Scientist: The surface our nanobody covers is a stretch of beta strands and neighbouring loops on a cupin type-2 domain-containing protein, mixing hydrophobic and charged side chains. Numbering runs sequentially along each chain, without an antibody scheme.

The target is: MDKANIFGNLAKDLTREQFEPIVSTDGVLVERITSKAHVTPAGQWYDQERSEWVMVMQGAAKLEFETGEMLLLKQGDYVNIDSHVKHRVAWTCEQAETIWLAVHY

The starting binder is: QVQLVESGGGLVQAGGSLRLSCAASGSTDDFYAMGWYRQAPGKQRELVATIYYNGLTNYADSVKGRFTISRDNAKNTVYLQMNSLKPEDTAVYYCRHDLPELLGYRHYWGQGTQVTVSS

Co-folded model of the target and the binder:
Amino acid sequence: MDKANIFGNLAKDLTREQFEPIVSTDGVLVERITSKAHVTPAGQWYDQERSEWVMVMQGAAKLEFETGEMLLLKQGDYVNIDSHVKHRVAWTCEQAETIWLAVHY
Amino acid sequence: QVQLVESGGGLVQAGGSLRLSCAASGSTDDFYAMGWYRQAPGKQRELVATIYYNGLTNYADSVKGRFTISRDNAKNTVYLQMNSLKPEDTAVYYCRHDLPELLGYRHYWGQGTQVTVSS
């Protein structure tokens, strides 16, 4: 087993959002996601088969749901997005990296 | 758009082996993950194996030790080596390419290749 740190060894090129799978089983995918100013265009939605529990480990982001609800997530905040709940990333911090821990189940 | 072409399916006797190939073409940006799924008659489609860009792999319990997923980065091709085949492995095998995007995924599917294992 190898210890790692969710803040360590971040991708240097953030032209596009970066994803790192950490654990993958039949029922669970654990990922680190690194964002900086990346957004989902307004009017576009994600609708996924798996539920997604996501936490902001560093930085900040806003999520928008099809209902019109907006959630600001700061360091330590988390949300569970049930399968097929439409969502998008409306904003991520422009000044620093936002590091997410995502669990798909 | 990504296009996926599976090959290597066919009829084989129990205990035999097959190697499936899935070639990706078209708009193939950075590779993240590709996987094999299968669907037997009257059953739901199930995951068989996944391989990620960093070498992480995952296998369904029913195929561990018998099947191996691998990738040839130079050819944008993923393989499924299927050994010690059983009649229960009979199914249409589908390749899927997974592209993550902003807390979501886009999935691209191949058309499938039939694998039939006779007793």
């Amino acid at each position: 087993m190898d210890k790692a740190n969710i803040f360590g060894n971040l991708a240097k090129d953030l032209t596009r959002e970066q994803f790192e799978p950490i654990v993958s089983t039949d029922g669970v995918l654990v990922e680190r996601i690194t964002s900086k100013a990346h957004v989902t265009p307004a009017g576009q939605w994600y609708d996924q088969e798996r539920s997604e529990w996501v936490m902001v480990m560093q930085g900040a982001a806003k999520l928008e749901f099809e209902t019109g609800e907006m959630l600001l997530l700061k360091q330590g905040d988390y949300v569970n997005i049930d399968s097929h709940v439409k969502h998008r990333v409306a904003w991520t911090c422009e000044q620093a990296e936002t590091i997410w821990l995502a669990v798909h189940y | 758009q990504v296009q996926l072409v599976e090959s290597g399916g066919g009829l084989v006797q129990a205990g035999g082996s097959l190697r499936l190939s899935c070639a990706a073409s078209g708009s193939t940006d950075d590779f993240y993950a590709m996987g094999w799924y299968r669907q037997a008659p009257g059953k739901q489609r199930e995951l068989v194996a996944t391989i990620y860009y960093n070498g992480l792999t995952n296998y369904a319990d029913s195929v561990k030790g018998r099947f191996t997923i691998s990738r040839d980065n130079a050819k944008n091709t993923v393989y499924l080596q299927m050994n010690s085949l059983k009649p229960e492995d009979t199914a249409v095998y589908y390749c899927r390419h997974d592209l993550p995007e902003l807390l979501g995924y886009r999935h691209y599917w191949g058309q499938g290749t039939q694998v039939t294992v006779s007793s």

Colleague: The structures, and every verdict on whether binding rises, falls or holds, are computed rather than measured. Each variant is compared with its parent, the best design so far.

Scientist: What does mutating the binder's tyrosine 32 to arginine, in CDR1, do?

Colleague: It is predicted to impair binding. The tyrosine rests against target Phe19 and Pro21 and hydrogen bonds to Glu31. Arginine could in principle pair with that glutamate, but the variant has no reliable pose, which suggests the ring matters.

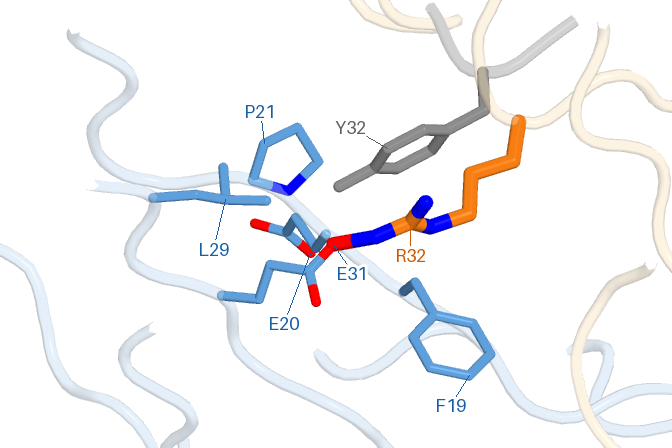
Tyrosine 32 to arginine, with the old side chain gray, the new one orange, and target residues including Phe19, Pro21 and Glu31 blue. In every panel, a dashed line is a polar contact in that particular model; the text goes by what most predictions agree on, which may be fewer bonds.

Scientist: And tyrosine 52 to threonine, in CDR2?

Colleague: Computed binding goes down. Tyr52 covers target Pro21, Ser24 and Leu29 and hydrogen bonds to Ser24. The variant's placement is uncertain, but threonine, despite its hydroxyl, is probably too short to do both jobs.

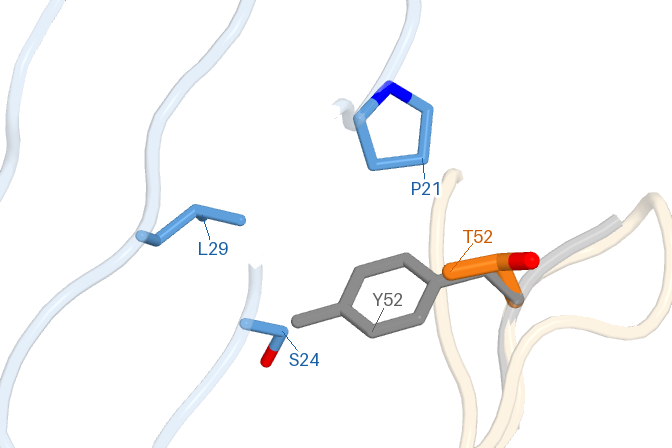
Tyrosine 52 to threonine, overlaid on the parent's pose near target Pro21, Ser24 and Leu29.

Scientist: In CDR3, what about leucine 102 to glutamate, glycine 104 to leucine and tyrosine 105 to phenylalanine?

Colleague: The predicted effect is negative. In the parent, Leu102 nestles among target loop residues including Glu17, Val39 and Tyr46, Gly104 grazes the target, and Tyr105 hydrogen bonds to target Glu31. Charge repulsion, crowding or the missing hydroxyl could each contribute, but there is no dependable structure to consult.

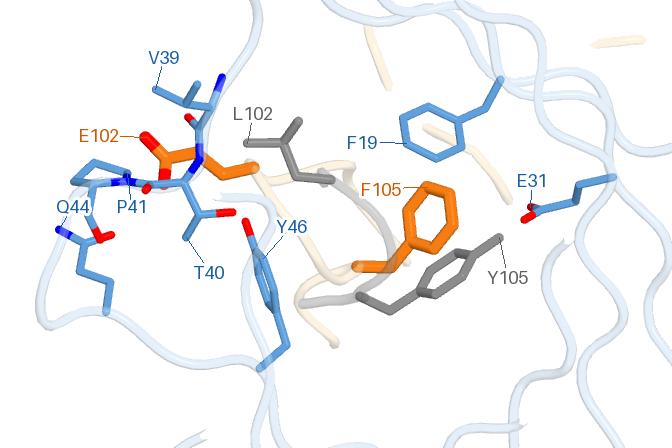
Leucine 102 to glutamate and tyrosine 105 to phenylalanine, overlaid on the parent's pose near target Glu31, Val39 and Tyr46.

Scientist: Suppose we combine leucine 56 to tyrosine, asparagine 58 to phenylalanine and leucine 102 to valine?

Colleague: That is predicted to impair binding. In CDR2, Leu56 touches target Pro21 and Val23, while Asn58 meets target Ser24 and Thr25. Aromatic rings may crowd this strand, or valine may underfill leucine's place among the loops. The new contacts are unresolved.

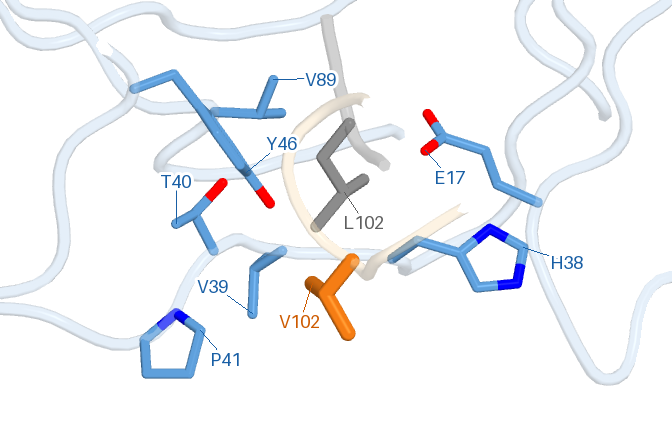
Leucine 102 to valine, overlaid on the parent's pose near target Glu17, Val39 and Tyr46.

Scientist: How about tyrosine 53 to valine, leucine 56 to isoleucine and asparagine 58 to isoleucine?

Colleague: Computed binding falls, and the variant cannot be placed confidently. Tyr53 lies against target Pro21 and hydrogen bonds to the backbone of Phe19. Valine's side chain cannot form such a bond, though either isoleucine could also be responsible.

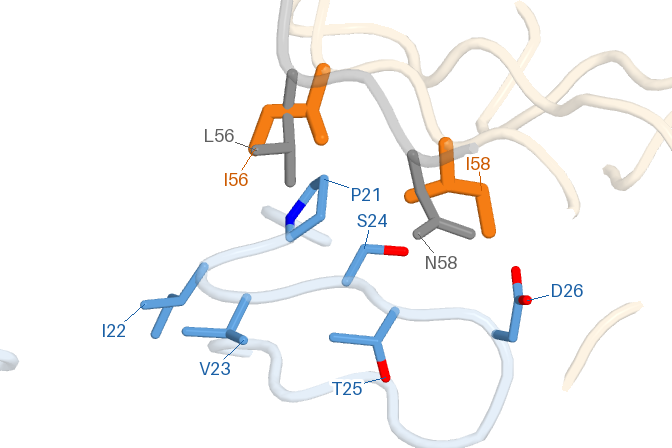
Leucine 56 to isoleucine and asparagine 58 to isoleucine, beside target Pro21 through Asp26.

Scientist: What happens with tyrosine 52 to histidine, asparagine 58 to isoleucine and tyrosine 105 to asparagine?

Colleague: The predicted effect is negative. No trustworthy pose emerges, but smaller residues plausibly give up Tyr52's packing around target Pro21, and Tyr105's against target Glu31 and His104. The mutation at 58 cannot be judged separately.

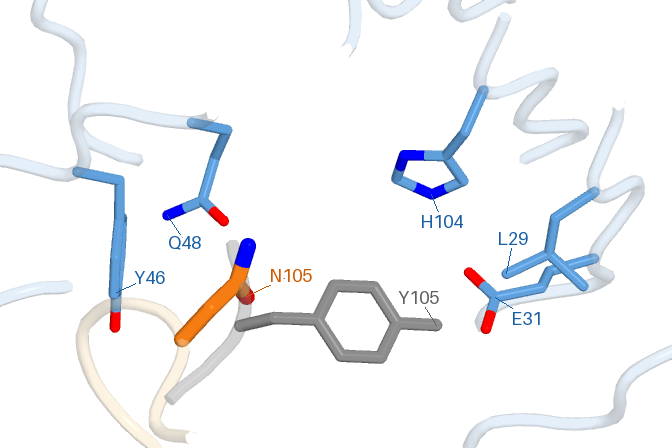
Tyrosine 105 to asparagine, overlaid on the parent's pose near target Glu31, Gln48 and His104.

Scientist: And leucine 56 to tryptophan alone?

Colleague: It is predicted to impair binding. The spot leucine occupies beside target Pro21 and Val23 may not accommodate a bulky ring, although the tryptophan's position is uncertain.

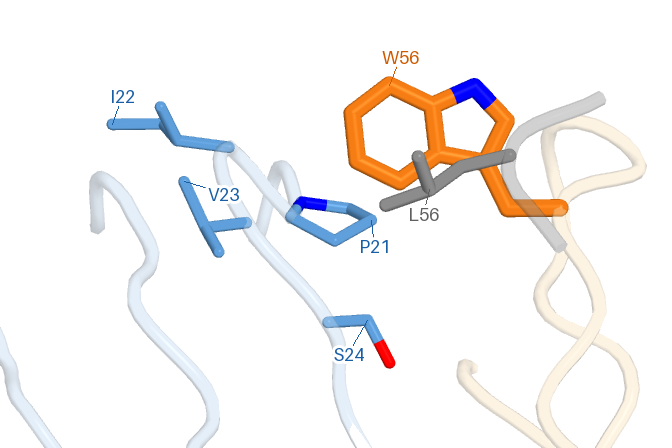
Leucine 56 to tryptophan, beside target Pro21 through Ser24.

Scientist: Back in CDR1, what does aspartate 30 to tyrosine do?

Colleague: Computed binding goes up, and this becomes the parent. Aspartate has no stable contact, whereas tyrosine lies against target Arg16, perhaps because an aromatic face suits arginine's flat, charged group. The gain comes although binder Asn54 loses its hydrogen bond to target Pro21, and binder Leu56 its contact with target Val23.

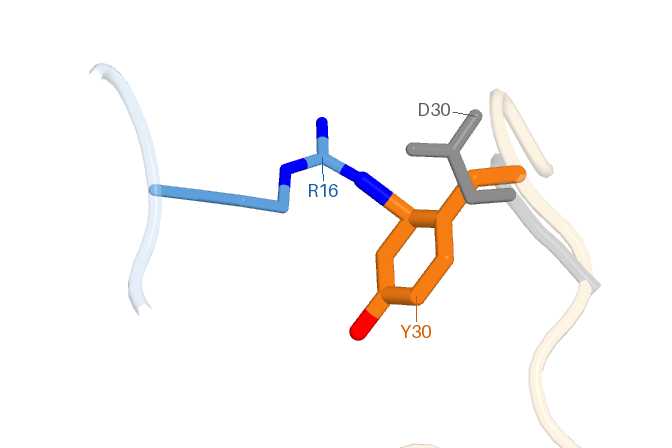
Aspartate 30 to tyrosine, beside target Arg16.

Scientist: What about proline 100 to valine with tyrosine 105 to arginine, in CDR3?

Colleague: The pair is predicted to improve binding and is carried forward. Valine keeps proline's contact with target Phe19. Arginine replaces the hydrogen bond to target Glu31 with a salt bridge and touches Phe19 and Tyr46. Charge pairing is a plausible reason, but neither mutation is isolated, and the pose shifts. Binder Leu103 gains contact with target Pro41, while binder Glu101 and Leu102 lose hydrogen bonds to target Tyr46 and Glu17, respectively.

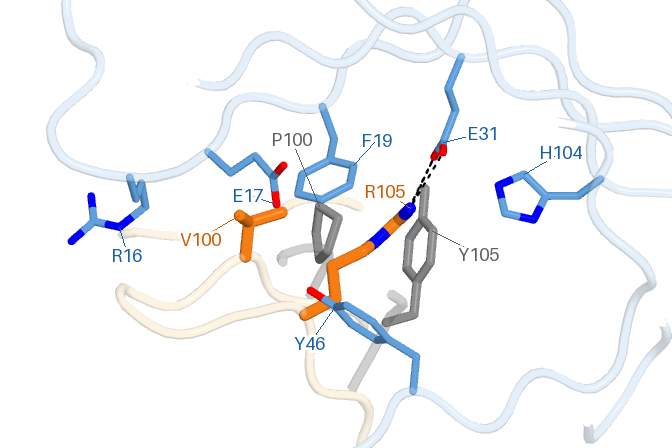
Proline 100 to valine and tyrosine 105 to arginine near target Phe19, Glu31 and Tyr46, with the old binder overlaid on the new pose.

Scientist: And asparagine 54 to tyrosine, in CDR2?

Colleague: The predicted effect is strongly negative. Asn54 only brushes target Pro21 in this parent, and the variant has no settled pose, so the contacts don't explain so large a loss.

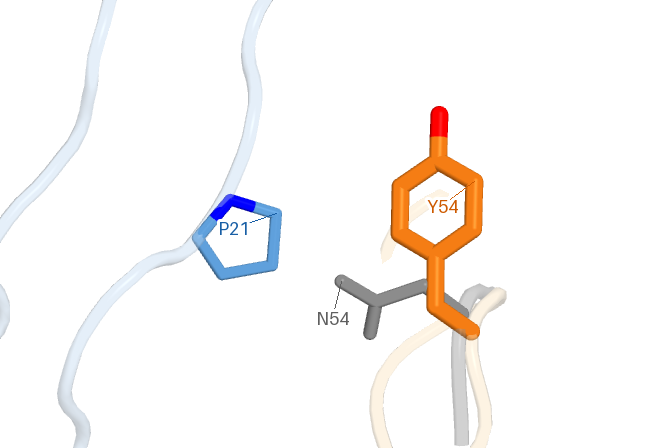
Asparagine 54 to tyrosine, overlaid on the parent's pose near target Pro21.

Scientist: How do leucine 99 to glutamine, glutamate 101 to aspartate and leucine 102 to asparagine fare in CDR3?

Colleague: Together they are predicted to improve binding, giving a new parent. Position 99 has no lasting contact either way. Position 101 goes from skimming target Arg16 to a backbone hydrogen bond with Tyr46, and 102 trades contact with target Thr15 for a hydrogen bond to the backbone of Val39. Short polar residues may fit these loops better, but contacts change elsewhere too: the binder's framework Leu47 now meets target Asp26, and binder Arg105 leaves target Phe19.

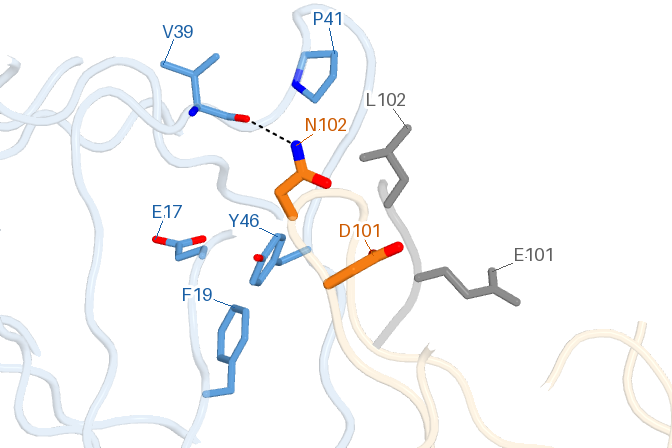
Glutamate 101 to aspartate and leucine 102 to asparagine near target Val39 and Tyr46, with the old binder overlaid on the new pose.

Scientist: What of tyrosine 52 to aspartate with asparagine 102 to valine?

Colleague: Computed binding drops sharply. The new arrangement is unclear, but the mutations remove both the ring covering target Pro21 and Leu29 and the amide that bonds to target Val39. Either loss could matter.

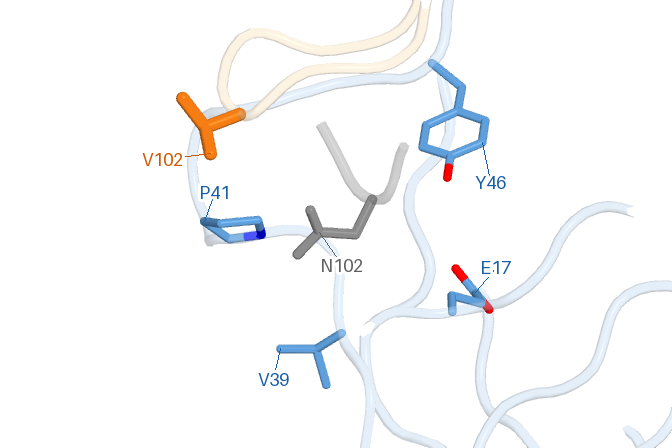
Asparagine 102 to valine, overlaid on the parent's pose near target Val39, Pro41 and Tyr46.

Scientist: And tyrosine 30 to proline with arginine 105 to lysine?

Colleague: They are predicted to impair binding greatly. Proline scarcely reaches target Arg16. The parent's Arg105 pairs with target Glu31 and hydrogen bonds to Gln48 and His104, whereas lysine only grazes them, so charge alone seems insufficient to hold those contacts. The salt bridge from binder Arg96 to target Glu49 also disappears. Neither mutation can be singled out.

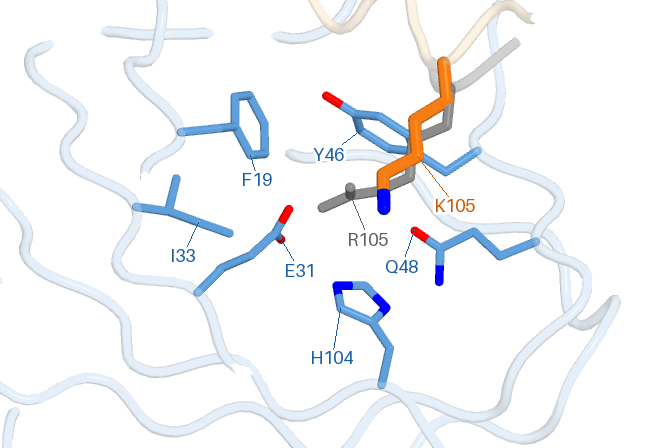
Arginine 105 to lysine, near target Glu31, Gln48 and His104.

Scientist: What does tyrosine 52 to tryptophan do?

Colleague: Computed binding goes down a long way. Tryptophan still covers target Pro21, Ser24 and Leu29, but the hydrogen bond to Ser24 is gone, and binder Leu56 loses contact with target Ile22. With the threonine result, this suggests the site needs tyrosine's particular combination of ring and hydroxyl.

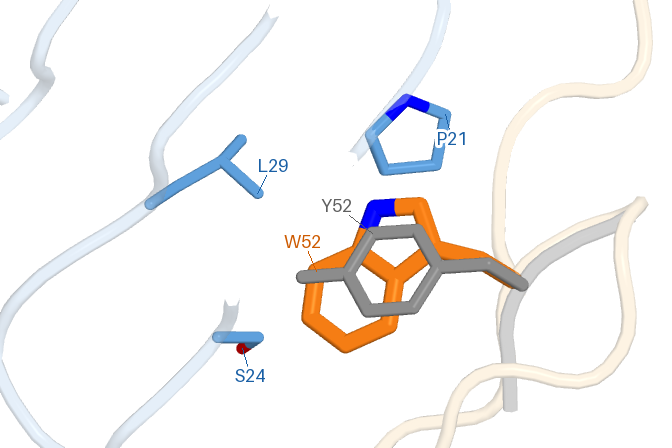
Tyrosine 52 to tryptophan, beside target Pro21, Ser24 and Leu29.

Scientist: And tyrosine 52 to aspartate with arginine 96 to tyrosine?

Colleague: The predicted effect is heavily negative, with no convincing pose. Besides losing Tyr52, the variant removes the charge at the base of CDR3 that pairs with target Glu49. Their separate costs are unknown.

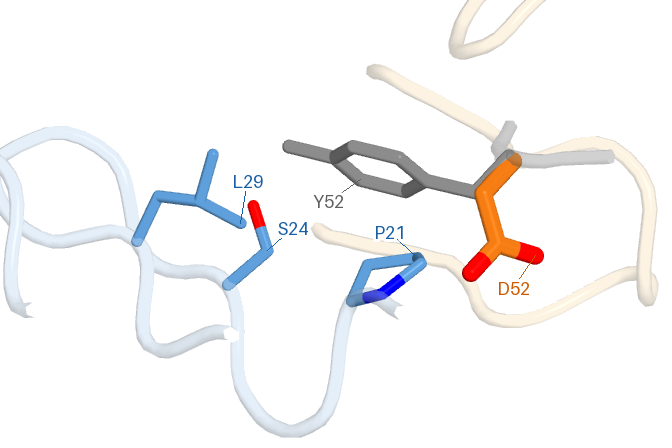
Tyrosine 52 to aspartate, overlaid on the parent's pose near target Pro21, Ser24 and Leu29.

Scientist: How about tyrosine 32 to valine?

Colleague: It is predicted to impair binding severely. The geometry is uncertain, but valine cannot hydrogen bond to target Glu31 through its side chain and probably covers less of Phe19 and Pro21. Like arginine, it appears a poor substitute for a ring with a hydroxyl.

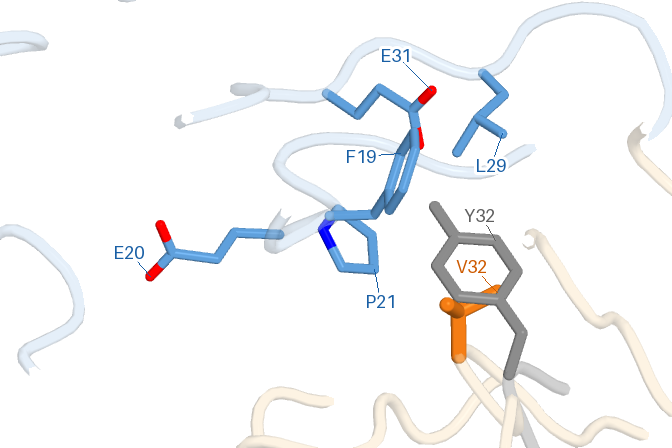
Tyrosine 32 to valine, near target Phe19, Pro21 and Glu31.

Scientist: What about histidine 107 to tyrosine, in CDR3?

Colleague: Computed binding is essentially unchanged, so the parent stays. Histidine hydrogen bonds to target Glu49, while tyrosine hardly meets it, suggesting that this bond contributes little.

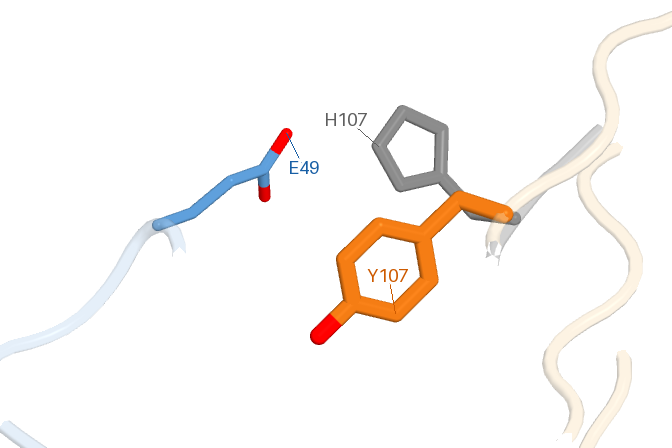
Histidine 107 to tyrosine, beside target Glu49.

Scientist: Which design comes out best overall?

Colleague: The one carrying Tyr30, Gln99, Val100, Asp101, Asn102 and Arg105. Its predicted binding is far better than the starting design's, and its interface is modelled with confidence.

Its sequence is: QVQLVESGGGLVQAGGSLRLSCAASGSTDYFYAMGWYRQAPGKQRELVATIYYNGLTNYADSVKGRFTISRDNAKNTVYLQMNSLKPEDTAVYYCRHDQVDNLGRRHYWGQGTQVTVSS

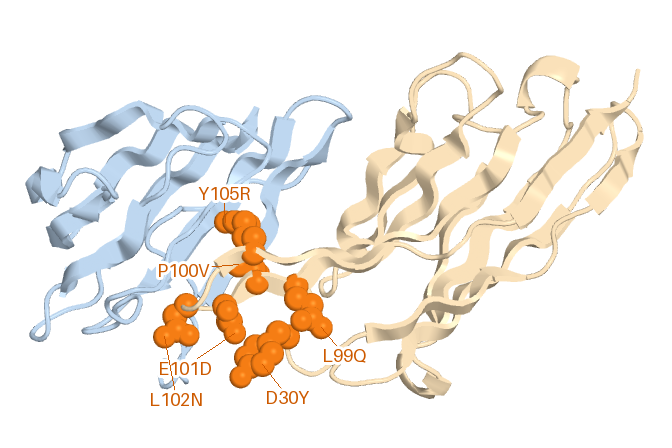
The final complex, with the target pale blue, the binder pale orange, and side chains that differ from the start as orange spheres.

Scientist: So what does this target want from a binder?

Colleague: The predictions favor tyrosines at binder positions 32 and 52, covering the patch around target Pro21 while hydrogen bonding to Glu31 and Ser24, and another at 30 against target Arg16. In CDR3, they favor arginines at 105 and 96 facing target Glu31 and Glu49, valine at 100 on target Phe19, and short polar residues at 101 and 102, though that evidence comes from combined mutations. They argue against replacing Tyr32 or Tyr52, putting bulky aromatics at 54 or 56, or assuming that lysine can stand in for Arg105.